# Side-chain replacements in a nanobody against a Rhodococcus A/B barrel protein

The target is a stress-response A/B barrel domain-containing protein from Rhodococcus.

Target sequence: MSDHPTITLPPSAVVHSVTISWKDGVGPDHGVRVAAALNSYAVTVPGLLFYHAGPDLGLRENTADFGIVALFDNRDNYVTYARDAQHQAIIAELVAPNARERISAQAAFSGSLPLSPSTPVNT

Starting nanobody (VHH), numbered sequentially along the chain: QLQLVESGGGLVQAGGSMRLSCAASGSSFYFFMGWHRQAPGKQRELVAAILGDDTSYDDSVKGRFTISRDNTKNTVYLQMNSLKVEDTAVYYCARIFFTPNGYSYWGQGTQVTVSS

A model of the two together, with the target as the first chain:
């Protein structure tokens, strides 16, 4: 049992996951650049509760080159994210020209999240 | 870019009440917000959080503090009643967004001092 307060997600919460495999000749730094752009953009997204994008760790054979996991509080905020012009611009500039394949799924999620303190972001 | 500005802090006697405000600026509305506090020499701790209509509180403030939101003003409030000297702290507003290092955005803080 957690010692921290929790918050219960709305029943329409969505897990969005994406895998990407790069075209031949795409260098090893490209995934790092894509992750930086997407993770930075994610901070501004309404309704987004968790986001991480990054290169595959190489832990198994026959895996994609890059992964994204996101948790939205509801389906409407996912749809707004999917249609957002800044999001689409990042995809068009960094992902689409270099991707051999991109596959995603949006699955329902329900439950509670533990809340915990964090280090402040300095500005 | 998101900016969070806290206001409403100050000096208050024990047993008194105070209301903190957190105005969020930027182009986006955020449903998942919280209040934290940091007393001198202590780590920052969660006080209250709100996601949509759901709220959550630290045990030390339950029944005394209420978090609420005004969507028309993009503002989150913390109503603090029955204040105690141990509530003295800098209070921070945060947009709750889970990252490997915790939440992503914090305000600058507002001082609350409760005198006996």
């Amino acid at each position: 049992m957690s010692d921290h307060p929790t918050i219960t997600l709305p029943p329409s919460a969505v897990v969005h996951s994406v895998t990407i495999s790069w075209k031949d000749g795409v260098g090893p730094d490209h995934g790092v650049r894509v992750a930086a752009a997407l993770n930075s953009y994610a901070v501004t997204v309404p309704g987004l509760l968790f986001y991480h994008a990054g290169p595959d760790l190489g832990l198994r054979e026959n895996t994609a080159d890059f992964g994204i996991v996101a948790l939205f509080d509801n389906r409407d905020n996912y749809v707004t994210y999917a249609r957002d012009a800044q999001h689409q611009a990042i995809i068009a500039e960094l992902v689409a020209p270099n991707a051999r394949e991109r596959i995603s799924a949006q699955a329902a999620f329900s439950g509670s999240l533990p809340l915990s303190p964090s280090t402040p972001v300095n500005t | 870019q998101l900016q969070l500005v806290e206001s409403g802090g100050g000096l208050v006697q024990a047993g008194g009440s105070m209301r903190l405000s957190c105005a969020a600026s930027g182009s986006s509305f955020y449903f998942f917000m919280g209040w934290h506090r940091q007393a001198p020499g202590k780590q920052r701790e969660l006080v209250a959080a709100i996601l949509g209509d759901d709220t959550s509180y630290d045990d030390s403030v339950k029944g005394r503090f209420t978090i609420s939101r005004d969507n028309t003003k993009n503002t989150v409030y913390l109503q603090m009643n029955s204040l105690k000297v141990e509530d003295t702290a800098v209070y921070y507003c945060a947009r709750i967004f889970f990252t490997p290092n915790g939440y992503s955005y914090w305000g600058q803080g507002t001082q609350v001092t409760v005198s006996s």

All structures and effects reported here are predicted by a model, and none has been verified by measurement.

## 1. N101G

Replacing N101 in the binder's CDR3 with glycine leaves predicted affinity about the same. The asparagine only grazes target S118 and T119, and the glycine makes no consistent contact, so the amide side chain appears to contribute little. The starting nanobody remains the working design, on which the next variant is built.

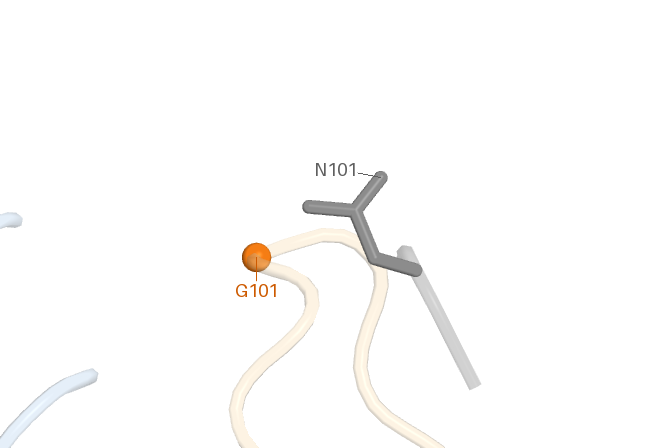
N101G, with the old binder laid onto the new pose; close-ups show old side chains in gray, new ones in orange and target residues in blue, though none is near enough to draw here. Each close-up shows one of several predicted models, with close polar atoms joined by dashes; a bond that most other predictions lack is treated as absent in the text.

## 2. F98Q/N101Y

Predicted affinity falls with the CDR3 pair F98Q/N101Y. Binder F98 rests against target F50, L113 and L115 and shares a backbone hydrogen bond with L49. The variant cannot be placed reliably on the target. A polar glutamine probably suits this hydrophobic patch poorly, although N101Y may also contribute. Neither replacement is kept.

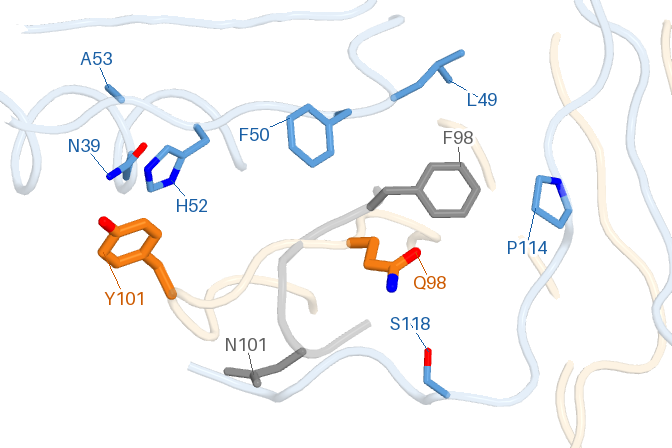
F98Q/N101Y with nearby target residues, including L49, F50, P114 and S118.

## 3. I96F

The I96F variant is expected to be a weaker binder and is set aside. In the working design, CDR3 residue I96 makes only marginal contact with target L48 and L115. A phenyl ring may be too bulky here, or may disturb the loop between binder R95 and F97, but the variant's pose is too uncertain to tell.

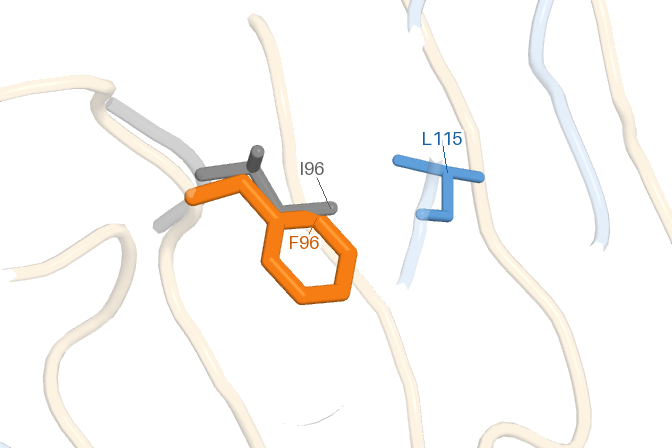
I96F beside target L115.

## 4. S28I/R95T

With S28I/R95T, predicted affinity decreases. Binder S28, in CDR1, hydrogen bonds to the backbone of target T44 and lies against P46. Binder R95, in CDR3, bonds to the backbone of target V45 and L48. Isoleucine has no hydroxyl and threonine lacks arginine's reach, so either could cost hydrogen bonds. No dependable pose emerges, and the working design is unchanged.

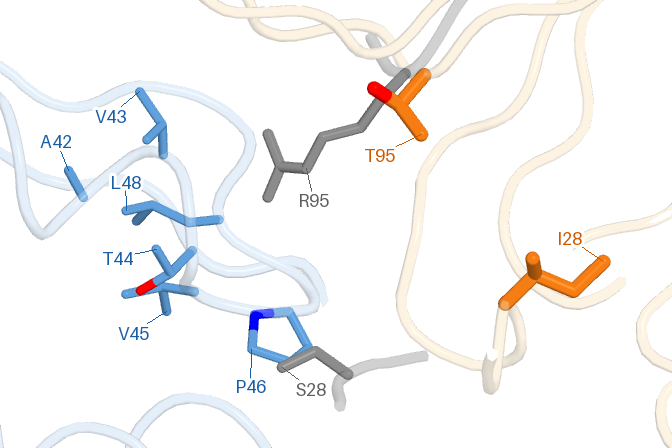
S28I/R95T with target A42 through P46 and L48.

## 5. R95I/F97V

The CDR3 replacements R95I/F97V lower predicted affinity and are dropped. Isoleucine cannot reproduce the side-chain hydrogen bonds of binder R95. Valine is much smaller than binder F97, which spans target A42, V43 and L48 through Y51. Either loss could account for the result, but the variant's own contacts are unresolved.

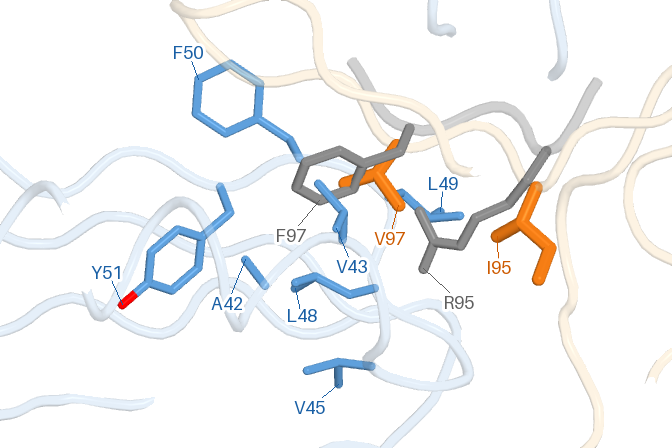
R95I/F97V with target A42, V43, V45 and L48 through Y51.

## 6. I50L

Predicted affinity decreases when CDR2 carries I50L. Binder I50 just brushes target I7, and the model finds no trustworthy placement for the leucine variant. So slight a contact does not explain the decrease. The working design keeps its isoleucine.

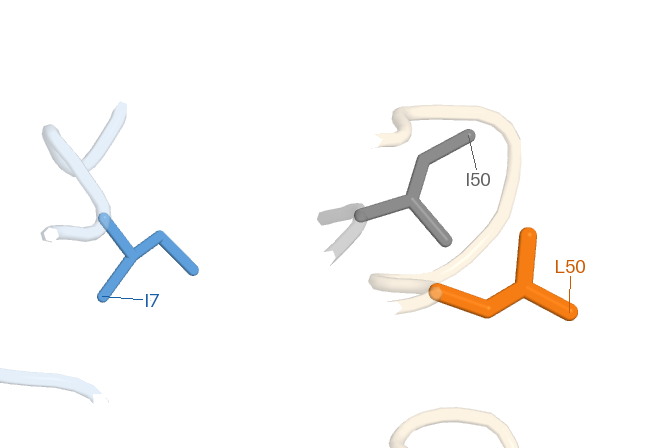
I50L beside target I7.

## 7. Y103D

Y103D, in CDR3, is expected to give a weaker binder. The tyrosine hydrogen bonds to the backbone of target S116, while its own backbone bonds to target S118. Aspartate is shorter and negatively charged, and normally cannot donate a side-chain hydrogen bond, so it may be a poor partner for this loop. Its position is uncertain, and the replacement is not adopted.

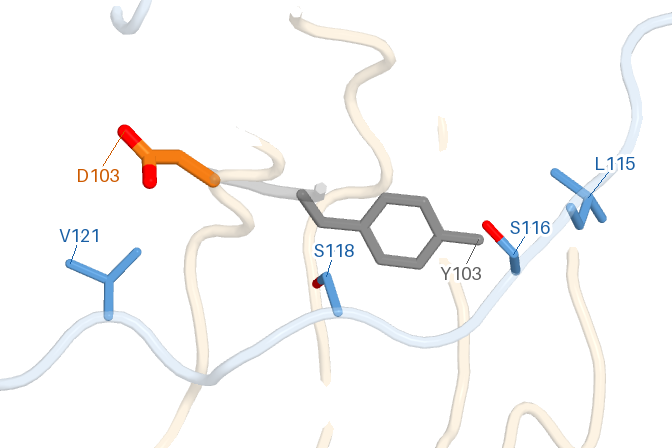
Y103D laid onto the earlier design's pose, with target L115, S116, S118 and V121.

## 8. F32E/R95F

For F32E/R95F, predicted affinity falls. Binder F32, in CDR1, sits among target I7, L49 and L115, where burying a carboxylate would probably be costly. Phenylalanine at binder position 95 has no side-chain donor for the target backbone at V45 and L48. The two effects cannot be separated, and the variant, which has no well-defined pose, is discarded.

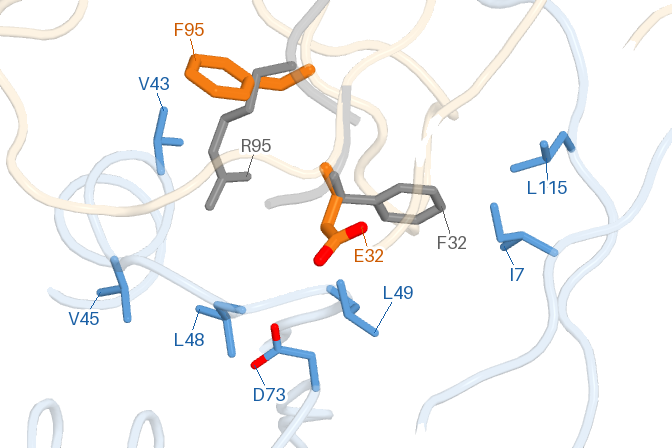
F32E/R95F laid onto the earlier design's pose, with target residues including I7, V45, L48, L49 and L115.

## 9. F31L/F32H

The CDR1 variant F31L/F32H is expected to bind more weakly. Binder F31 only skims target D73 and N77, whereas F32 meets the hydrophobic side chains of target I7, L49 and L115. Histidine may be too polar for that site, but the new contacts cannot be assigned and F31L may share responsibility. Both phenylalanines stay in the working design.

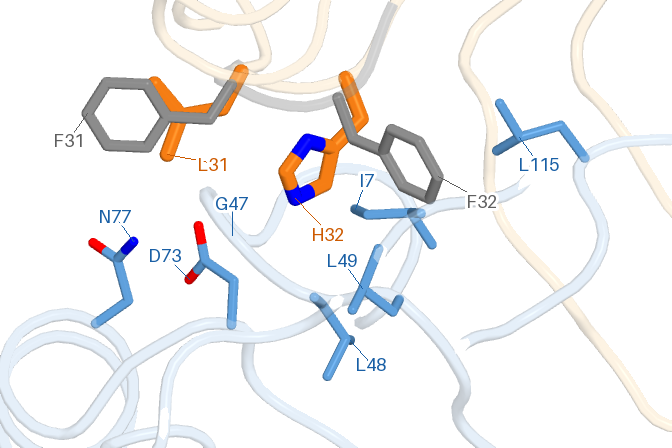
F31L/F32H with target residues including I7, L49, D73, N77 and L115.

## 10. F98H

Predicted affinity falls with F98H alone, and the replacement is rejected. Histidine keeps a flat ring but presents polar nitrogens where the phenylalanine meets target F50, L113 and L115. Although the variant's binding geometry is unclear, this result agrees with F98Q/N101Y and suggests that binder position 98 needs a hydrophobic side chain.

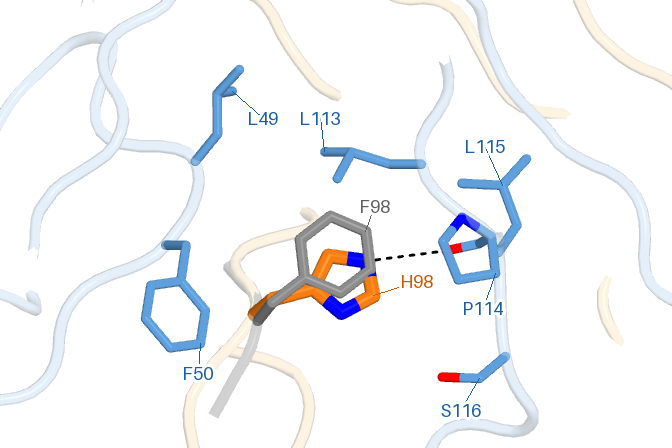
F98H with target L49, F50 and L113 through S116.

## 11. S28I/Y103L

Combining S28I/Y103L decreases predicted affinity. Both replacements remove a hydroxyl from a binder residue that hydrogen bonds to the target backbone, S28 at T44 and Y103 at S116. Aliphatic side chains cannot supply those bonds, which is a plausible cause, though neither replacement is isolated and the complex is not modelled reliably. The pair is not retained.

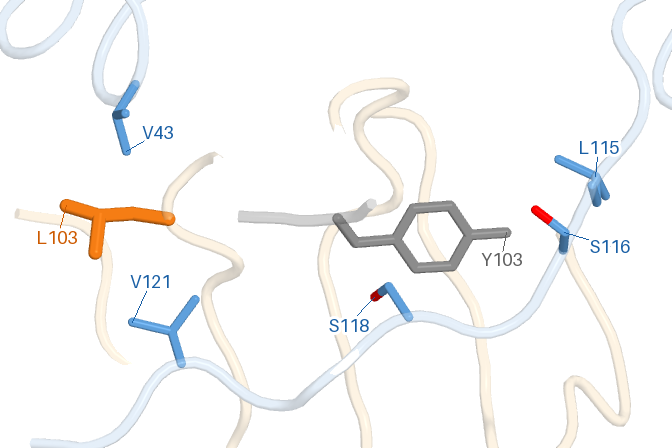
Y103L, with the variant laid onto the earlier design's pose, near target V43, L115, S116, S118 and V121.

## 12. Y105F

Predicted affinity is essentially unchanged by Y105F in CDR3. Either ring lies against target V43, so the hydroxyl seems dispensable. Elsewhere, binder L51 loses contact with target L9 at no evident net cost. The working design is still the starting sequence.

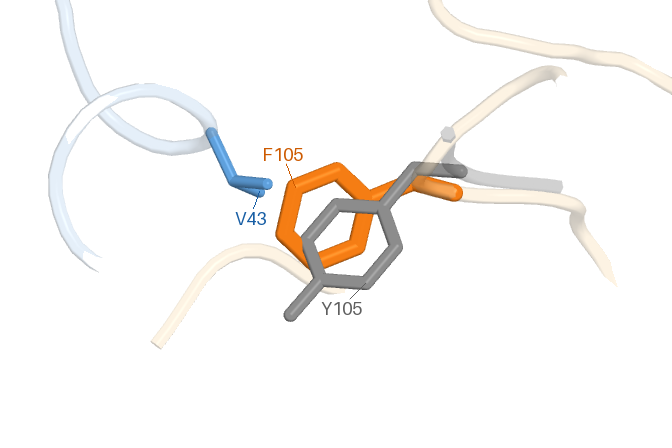
Y105F beside target V43.

## 13. T99F

Predicted affinity rises with T99F in CDR3. The threonine has no lasting contact, whereas the phenylalanine settles against target F50 and forms a backbone hydrogen bond with Y51. Covering an aromatic target side chain with another ring is a likely source of the gain.

The surrounding interface also adjusts. Binder F29, D54 and F98 gain contacts with target P46, T8 and I7, respectively, while binder F97 gives up target A42, F50 and Y51. T99F enters the working design.

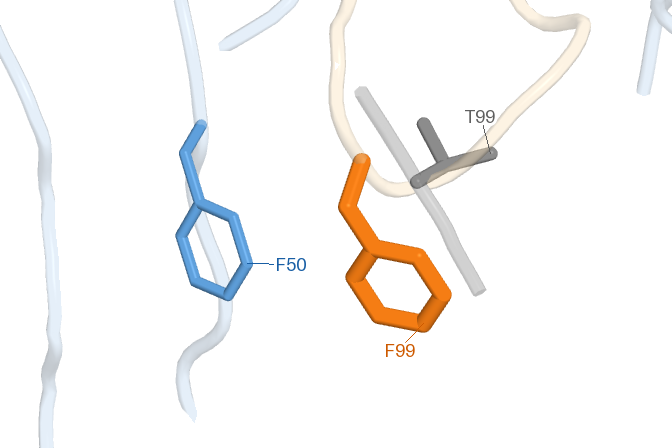
T99F beside target F50.

## 14. F29V

The CDR1 replacement F29V makes little difference to predicted affinity. Binder F29 leans on target P46, while the smaller valine has no persistent partner. The backbone bond between binder F99 and target Y51 also disappears, as does a contact between binder W106 and target N122. These interactions appear not to be essential. The working design retains F29.

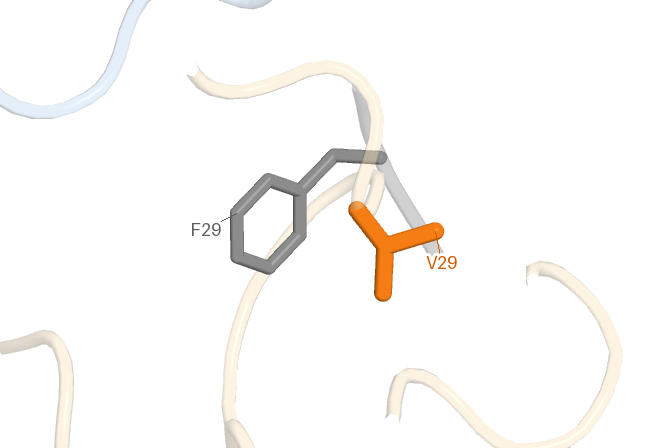
F29V, with the old binder laid onto the new pose and no target residue close enough to draw.

## 15. L51I

The L51I variant is expected to be a much weaker binder and is not carried forward. In CDR2, L51 fits among target I7, L9, P10 and L49, whereas no convincing pose is found with isoleucine. The two side chains match in size and are similarly hydrophobic, which points to shape. Branching next to the backbone may spoil the fit or alter the loop.

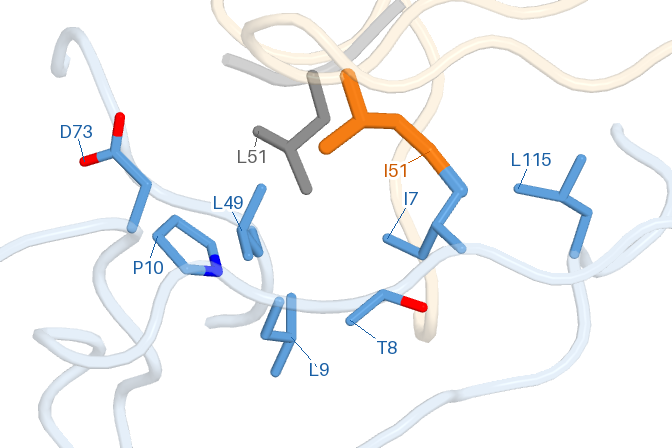
L51I with target I7 through P10, L49, D73 and L115.

## 16. P100Q

With P100Q in CDR3, predicted affinity increases. Proline and glutamine both make only glancing contact with target Y51, so direct contacts do not explain the gain. Removing the proline ring may instead free the loop to adjust. Binder F99 now reaches target L113 and P114, and binder N101 meets target T119.

In exchange, binder F98 and W106 lose contact with target L115 and N122, respectively, and F99 loses its backbone bond to target Y51. P100Q joins T99F in the working design.

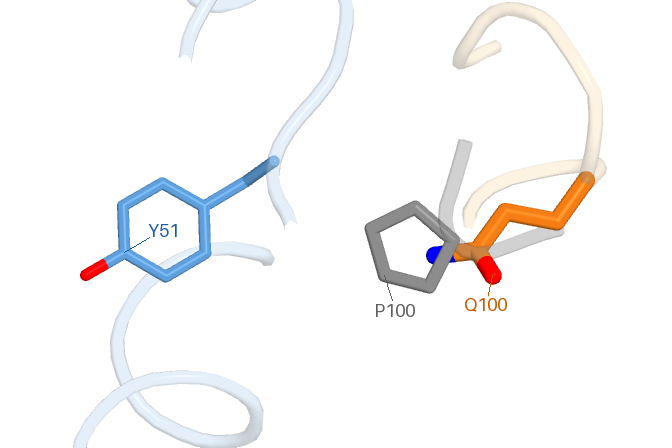
P100Q beside target Y51, with the old binder laid onto the new pose.

## 17. F31Y/F32L

The CDR1 variant F31Y/F32L is expected to be a stronger binder. In the working design, F31 lies against target P10 and D73, whereas the tyrosine meets P46. Binder L32 keeps the phenylalanine's contact with target L115, but not those with I7 and L49. Unlike the glutamate and histidine tried there, leucine preserves the site's hydrophobic character, which may be why it is accommodated.

Elsewhere, binder Q43 and N101 gain hydrogen bonds to target S118, and binder F98 regains target L115. Binder L51 and Y105 lose touch with target L9 and V43, respectively, and binder D54 loses a hydrogen bond to target T8. Neither replacement can be credited alone, and both are kept.

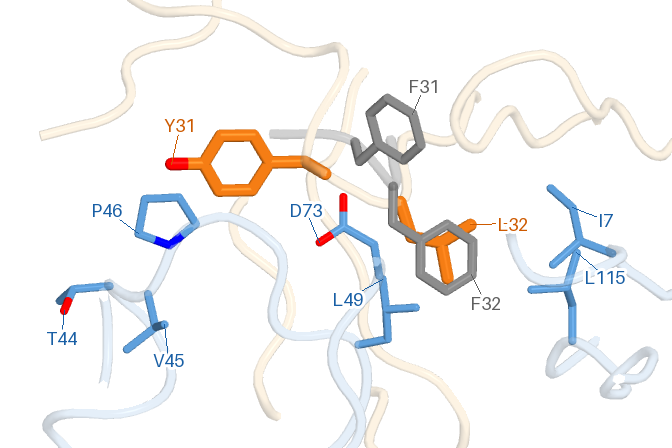
F31Y/F32L with target residues including I7, P46, L49, D73 and L115.

## 18. D54S/N101P

Predicted affinity rises for D54S/N101P, and the pair is adopted. In CDR2, serine preserves the aspartate's contact with target T8 and its hydrogen bond to the T8 backbone, and adds contact with I7. In CDR3, proline gives up the asparagine's hydrogen bonds to target S116 and S118 and only lightly meets S116 and T119.

A small neutral residue may suit the target strand better than a charged one, or proline may steady CDR3. This variant does not distinguish the two explanations.

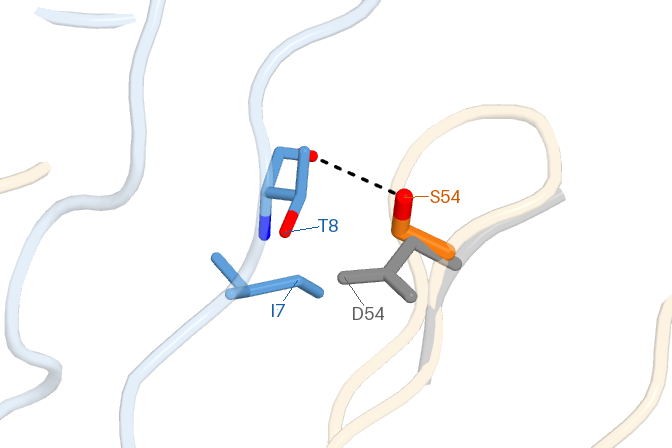
D54S with target I7 and T8.

## Final design and the target's preferences

The best design carries F31Y/F32L/D54S/T99F/P100Q/N101P. It is expected to be a much stronger binder than the starting nanobody, and its interface is modelled with confidence.

Final sequence: QLQLVESGGGLVQAGGSMRLSCAASGSSFYYLMGWHRQAPGKQRELVAAILGDSTSYDDSVKGRFTISRDNTKNTVYLQMNSLKVEDTAVYYCARIFFFQPGYSYWGQGTQVTVSS

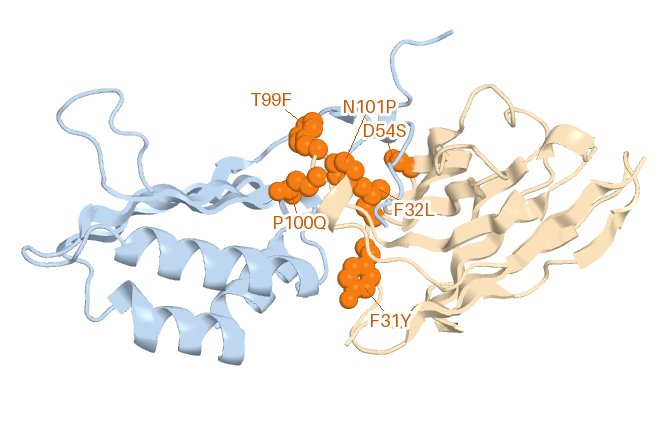
The whole final complex, with the target in pale blue, the binder in pale orange and side chains that differ from the start as orange spheres.

The predictions favor a hydrophobic core built on consecutive aromatic residues in CDR3. Binder F97 covers target V43, L48 and L49. Binder F98 bridges target I7, L9, L49 and L113 through L115, and binder F99 extends the coverage over target F50, L113 and P114. In CDR2, position 51 favors the particular shape of leucine against target I7, L9, P10 and L49. In CDR1, Y31 and L32 are favored as a pair, facing target P46 and L115.

Around this core, the predictions favor hydrogen bonds to the target backbone. Binder R95 provides a long donor that reaches target V43, V45 and L48, although it is only ever replaced alongside another residue. The small, polar S54 and S56 of the binder meet target T8 and T6. At binder position 100, glutamine is preferred to proline, and in the final complex it bonds to the backbone of target Y51. Framework residues Q43, R44, L46 and W106 line the target loop from L115 to V121, but their preferences are untested.

Predicted affinity is best preserved by avoiding polar or charged side chains at binder positions 32 and 98, added bulk at 96, and the loss of R95 or Y103. Exchanges between leucine and isoleucine in CDR2 are also disfavored, at position 50 and especially at 51, however conservative they look.